# Exploring a minibinder's interface with a DUF6314 protein

The target is a DUF6314 domain-containing protein from Rhodospirillales: MRNPDSVFFISDLKGFLQGSWNLVRTIDDRRARQDGALTGTASFTAAGAELVYQEEGRLVIGDPANPVYAGPVLQSYRYAFPAPPKAEVRFRDGRFFHDLDLSQGLWACTHLCDPDRYAGEFTVLDADRWRVVWTVTGPRKEQTLDSTYRRAL

The starting minibinder has 94 residues: RKEEIEELIEELEDVLEKLDNGEEIEPVSAYIDDEDDDTPISVLVYSYKDGDVPVYGVYFNDGNSPFILVFSLDVEEIKEEIQEVIDRLEELLE

In silico complex, binder last:
Amino acid sequence: MRNPDSVFFISDLKGFLQGSWNLVRTIDDRRARQDGALTGTASFTAAGAELVYQEEGRLVIGDPANPVYAGPVLQSYRYAFPAPPKAEVRFRDGRFFHDLDLSQGLWACTHLCDPDRYAGEFTVLDADRWRVVWTVTGPRKEQTLDSTYRRAL
Amino acid sequence: RKEEIEELIEELEDVLEKLDNGEEIEPVSAYIDDEDDDTPISVLVYSYKDGDVPVYGVYFNDGNSPFILVFSLDVEEIKEEIQEVIDRLEELLE
């Protein structure tokens, strides 16, 4: 049994990413048995040869009808493109986060933020959707962050 | 903006002192936005009861990753995360 059409190849990663995306993320913290959800937008905006990633959303922790926390969140990264299907992703301060190559529509990467390990799995679902799952493990963490991006208009 | 960050640091230090003394904490919730050029700062430190057991939560994001999102039953773990938030805020005052 094969599922060959569930993966969409990207040869021009900058062109694919540039623009605006609707973002939905679930957060599962198994150590504290706490769930979270984020709904918002992400944008990739040109800055010379790079893209600046900005996300803005509303994070809800716990039951949406009676949350433990609900409020705004923001995140930013810098994307450089050393080759058409490839990116290098950095934090705002320039430290390296991870690489990305979606030429095969799938990518796995790891970021070590001692003592924690971030394992990322990227999937291009089609021309207008992609997903990333981050698994965070450490002596005090066991979390999964599952994000789906859908191209906005 | 510096004044808001300094006040937030003082609030977080007060939380650490209460935790050291085994006292219940007051939640800290701050959103510091500088429309001119800086990434907004979001901080949340809280506790809630699951039965008789307090559960602590810390969230911090200054636009630099990694962001901090931690839930714990262990007061010493939460104190360490709160101190990390203070350290990150102090870096922003440089």

The site lies mostly on the target's strands, where I27, L59, I61, V68, Y69, V73, L74 and L145 offer hydrophobic surface. The target also presents polar Q34 and Q75 and several arginines, including R31, R92 and R140. The binder meets this site with its own strands, loops and second helix.

All structures and binding changes described here are computational predictions, not observations. Each design makes one mutation in the template, meaning the best design so far.

## 1. F67->Y

Is F67->Y likely to make the binder stickier toward the target?

Prediction: No, likely unchanged. Either ring at this loop position rests against target L145, and the tyrosine variant adds a backbone hydrogen bond to target Y118. The extra hydroxyl seems tolerated without helping, so the template keeps F67.

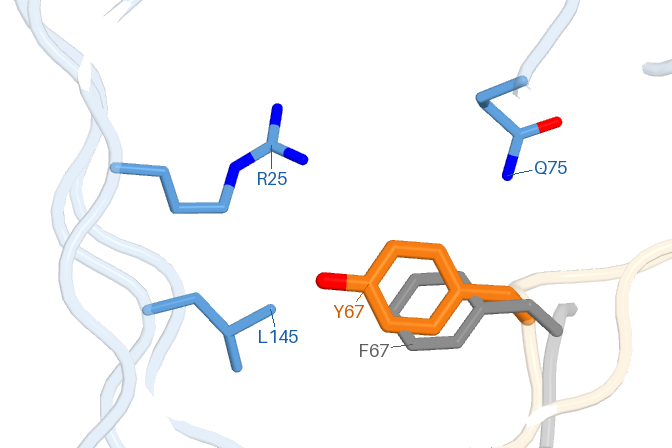
F67->Y, with the old side chain gray, the new one orange, and target R25, Q75 and L145 blue. The close-ups each come from a single predicted structure, whose polar contacts are dashed; a bond that most other predictions lack is treated as absent in the text.

## 2. E77->Q

Does E77->Q favour or disfavour binding?

Prediction: It disfavours binding. E77, on the second helix, forms salt bridges with target R31 and R140. Glutamine is similar in size but neutral, which suggests that the charge matters. The variant cannot be placed reliably, however, so its contacts are unknown.

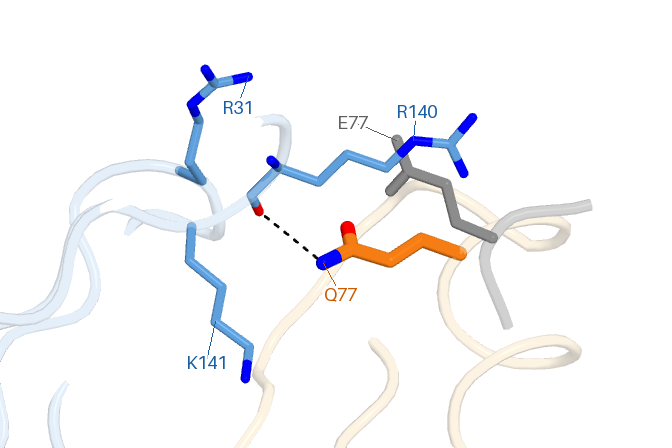
E77->Q with target R31, R140 and K141.

## 3. G63->E

Is the G63->E variant expected to keep, gain or lose binding?

Prediction: Likely to gain binding. The loop glycine only grazes target Q75, S76 and R92. Glutamate lies against that arginine and forms a salt bridge with it, a plausible source of the gain. Elsewhere, binder P66 picks up target F97, and binder E81 pairs with target R140. This design becomes the template.

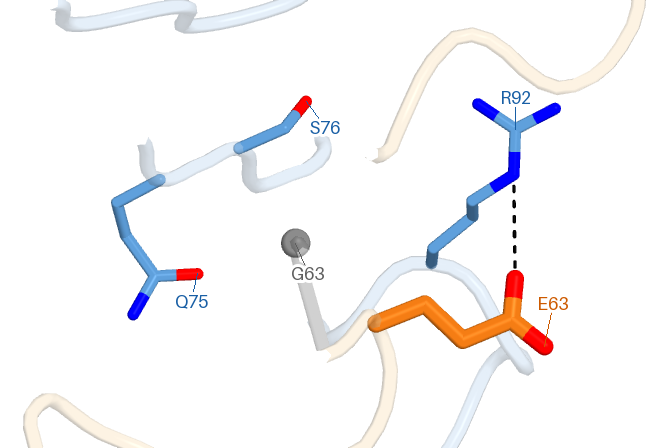
G63->E with target Q75, S76 and R92.

## 4. P40->S

What is the net effect on binding when the template receives P40->S?

Prediction: A net loss. The loop proline sits against target L74, which serine hardly reaches. Giving up a nonpolar contact, and perhaps proline's rigidity, may explain the cost. P40 stays.

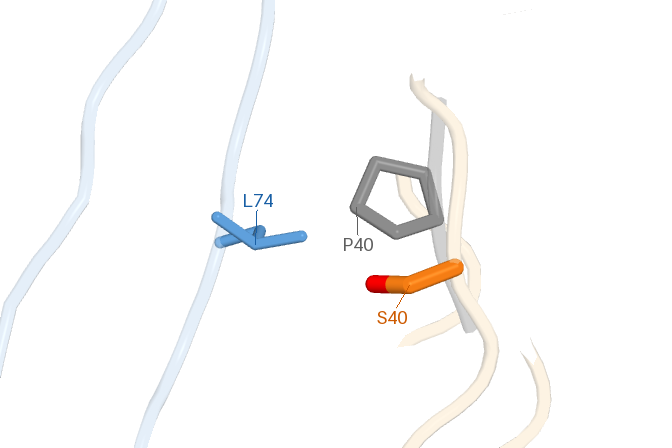
P40->S with target L74.

## 5. Y46->F

How would you characterise the binding outcome of Y46->F?

Prediction: Greatly improved binding. On the second strand, tyrosine touches target V68, whereas phenylalanine settles against target L59, I61 and Y69. Removing the hydroxyl probably lets the ring enter this hydrophobic patch without burying a polar group. Binder Y48 also gains contact with target I61. F46 joins E63 in the template.

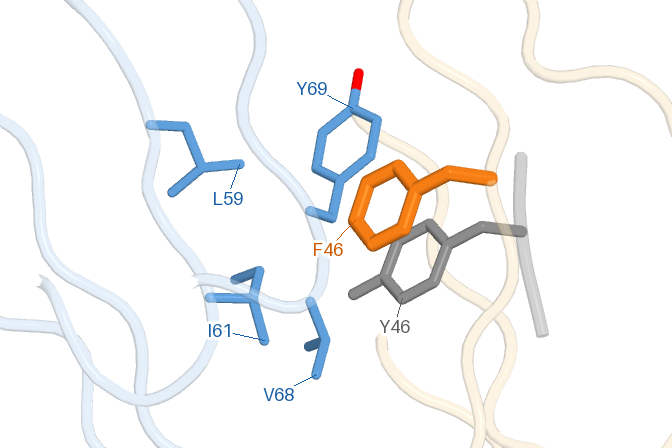
Y46->F with target L59, I61, V68 and Y69.

## 6. F67->P

Is F67->P likely to make the binder stickier?

Prediction: No, likely far less sticky. Phenylalanine covers target I27 and L145, while proline merely brushes target Q75 and Y118, and the binder shifts position. Since tyrosine is tolerated, this loop appears to need a large ring, a backbone free of proline's constraint, or both.

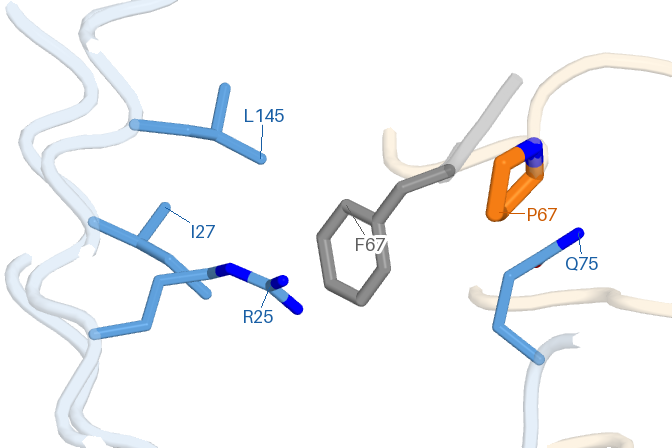
F67->P with target R25, I27, Q75 and L145.

## 7. Y48->F

Does Y48->F favour or disfavour binding?

Prediction: It disfavours binding. From the second strand, both rings contact target Q34, I61 and V68, but only tyrosine hydrogen-bonds to Q34. Unlike the hydroxyl at binder position 46, this one has a target partner, which likely explains why the same substitution has the opposite effect.

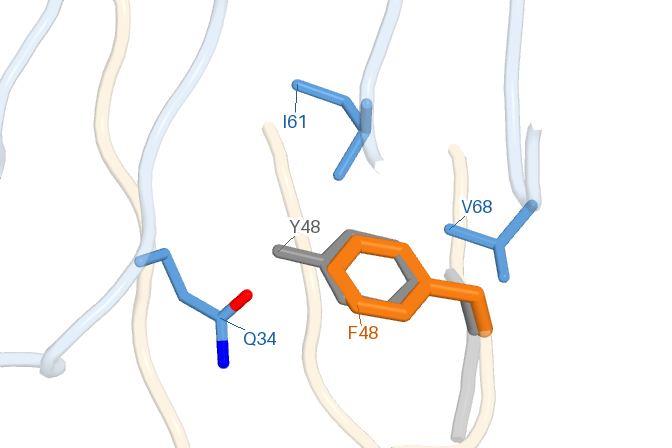
Y48->F with target Q34, I61 and V68.

## 8. V55->D

Should we expect the V55->D variant to keep, gain or lose binding?

Prediction: Likely to lose binding, by a wide margin. Valine on the third strand leans on target Q34. Aspartate instead forms a salt bridge with target R33, while binder D50 loses its hydrogen bond to target Q34 and binder Y48 leaves target I61. The new charge pair apparently cannot repay the disruption around it.

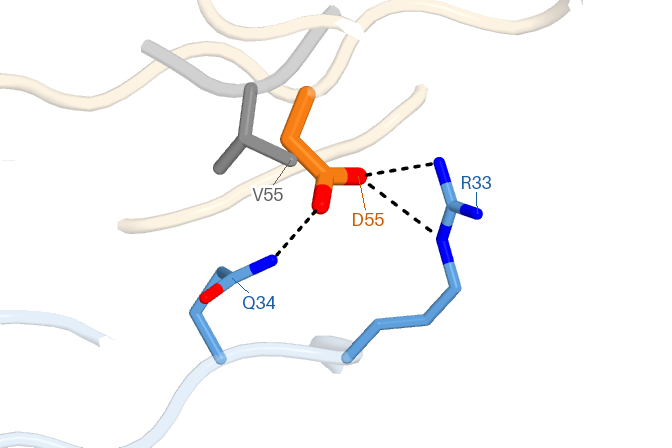
V55->D with target R33 and Q34.

## 9. E11->K

What net effect does E11->K have on binding?

Prediction: A large net gain. Neither residue makes lasting contact with the target from this position on the first helix, so direct contacts do not explain the result. Elsewhere, binder L44 gains target P72, and binder N61 moves its hydrogen bond from the backbone of target L74 to target Q75. K11 enters the template.

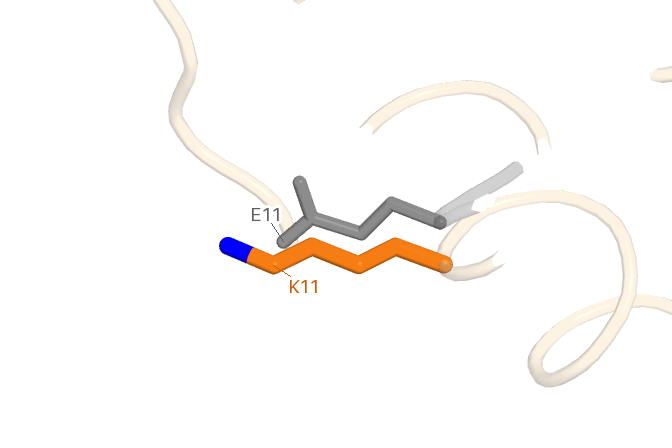
E11->K, with no target residue close enough to be drawn.

## 10. E63->Y

How would you describe binding after E63->Y?

Prediction: Essentially unchanged binding. Tyrosine gives up the salt bridge to target R92 but keeps the packing and backbone hydrogen bond there, and spreads onto target L74 and Q75. Broader contact may offset the lost charge. The template retains E63.

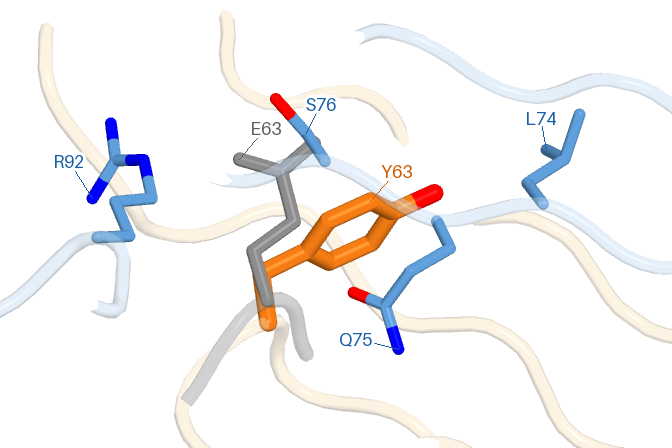
E63->Y with target L74, Q75, S76 and R92.

## 11. Y59->I

Is Y59->I likely to give a stickier binder?

Prediction: No, likely much less sticky. This third-strand tyrosine rests on target V73 and hydrogen-bonds to the backbone of target L74. Isoleucine does neither and scarcely meets target L59 and Y69. Although it suits strands, it has no hydroxyl and seems too short here.

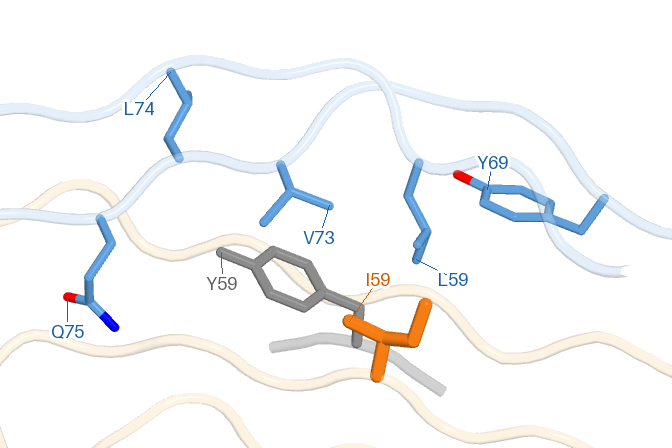
Y59->I with target L59, Y69, V73, L74 and Q75.

## 12. E77->V

Does E77->V favour or disfavour binding?

Prediction: It strongly disfavours binding. Valine still touches target R140 but cannot replace the salt bridge to target R31. With polar glutamine and nonpolar valine both falling short, negative charge looks like the useful feature.

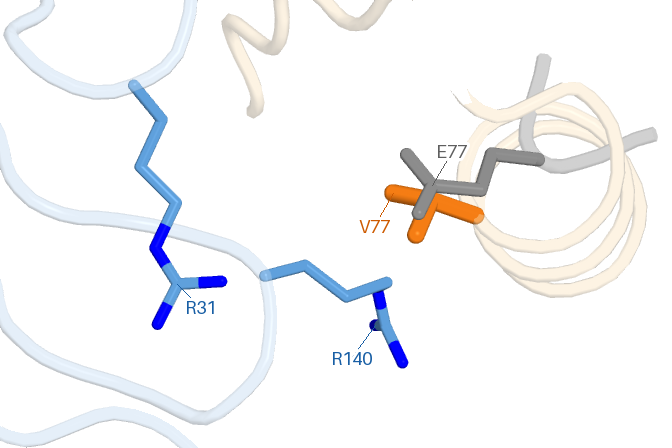
E77->V with target R31 and R140.

## 13. L73->A

Is the L73->A variant expected to keep, gain or lose binding?

Prediction: Likely to lose binding substantially. The loop leucine only skims target A32, and alanine has no lasting target contact, a small difference for so large an effect. Binder L44 also loses target G71 and P72, and binder F46 loses target L59, but those losses occur in designs 11 and 12 too. Leucine may support the binder's own fold, though the contacts leave the cause open.

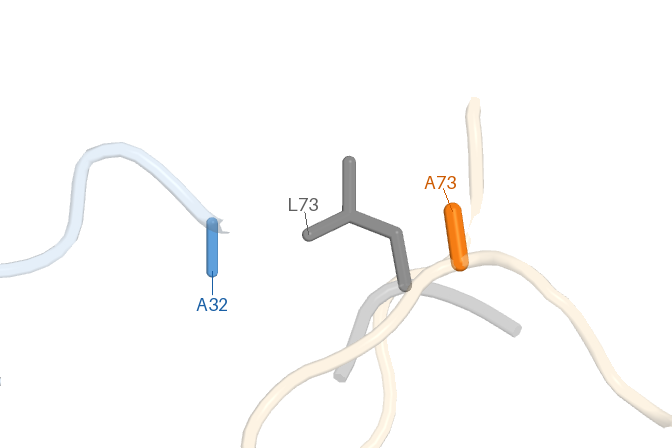
L73->A with target A32.

## 14. N61->D

What is the net effect on binding of N61->D?

Prediction: A large net loss. Both third-strand residues hydrogen-bond to target Q75, so the presence of that bond does not explain the difference. Binder L44 and F46 again lose some contacts. One possibility is that a charged aspartate costs more to withdraw from water than a neutral amide.

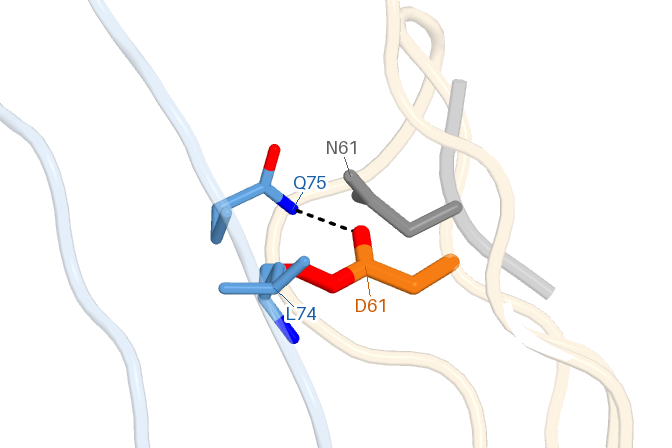
N61->D with target L74 and Q75.

## 15. D37->N

How would you characterise the outcome of D37->N?

Prediction: Binding is about the same. Either loop residue makes a backbone hydrogen bond with target R92, which probably leaves the side chain's charge dispensable. The template keeps D37.

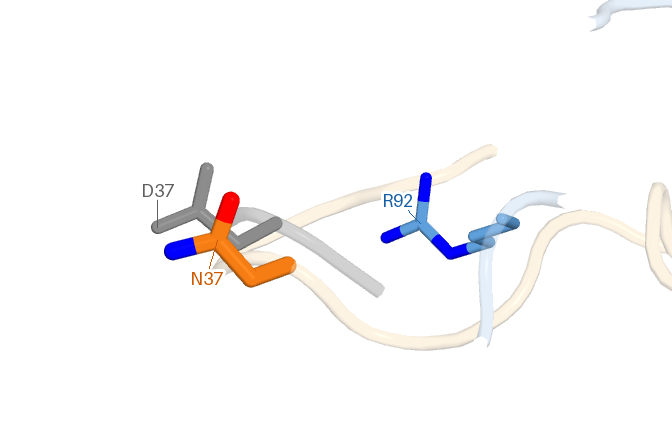
D37->N with target R92.

## 16. I68->S

Is I68->S likely to make the binder stickier?

Prediction: No, likely unchanged. Isoleucine on the fourth strand makes only glancing contact with target C113, Y118 and K141. Serine hydrogen-bonds to that lysine, but may simply be replacing a bond to water. I68 stays.

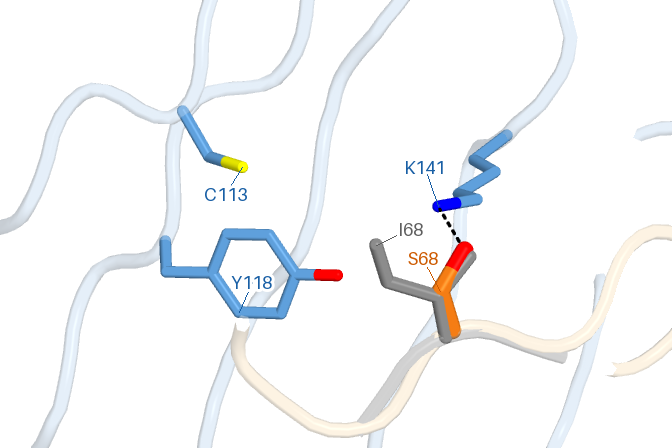
I68->S with target C113, Y118 and K141.

## The final design

The best design carries G63->E, Y46->F and E11->K. Its interface is modelled with confidence, and it is predicted to bind far better than the starting minibinder.

Its sequence is: RKEEIEELIEKLEDVLEKLDNGEEIEPVSAYIDDEDDDTPISVLVFSYKDGDVPVYGVYFNDENSPFILVFSLDVEEIKEEIQEVIDRLEELLE

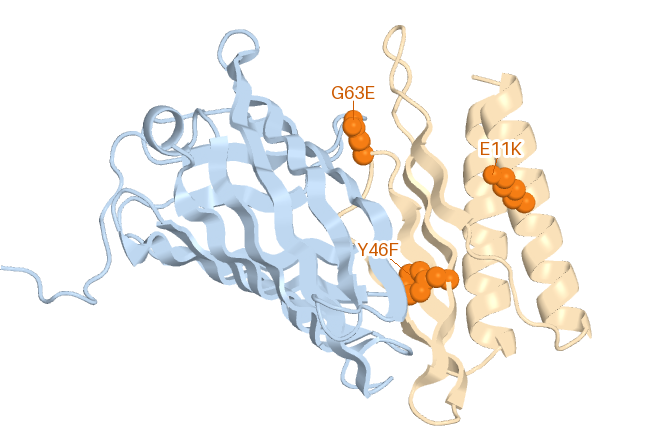
The final complex, with the target pale blue, the binder pale orange, and the mutated side chains K11, F46 and E63 as orange spheres.

## What this target wants from a binder

The predictions favour aromatic rings against the target's hydrophobic strands. Phenylalanine suits binder position 46, tyrosine suits 48 and 59, where it also hydrogen-bonds, and either serves at 67.

Near the target's arginines, they favour glutamate at binder position 77 and a side chain at 63 long enough to lie against target R92, whether glutamate or tyrosine. They also favour keeping binder P40, V55 and neutral N61. Binder K11 and L73 are preferred for reasons the direct contacts do not reveal.

The predictions argue against aspartate at binder positions 55 and 61, proline at 67, a neutral residue at 77, and shrinking Y59 or L73. A new salt bridge or hydrogen bond does not by itself ensure a predicted gain, so weigh each against the contacts it displaces.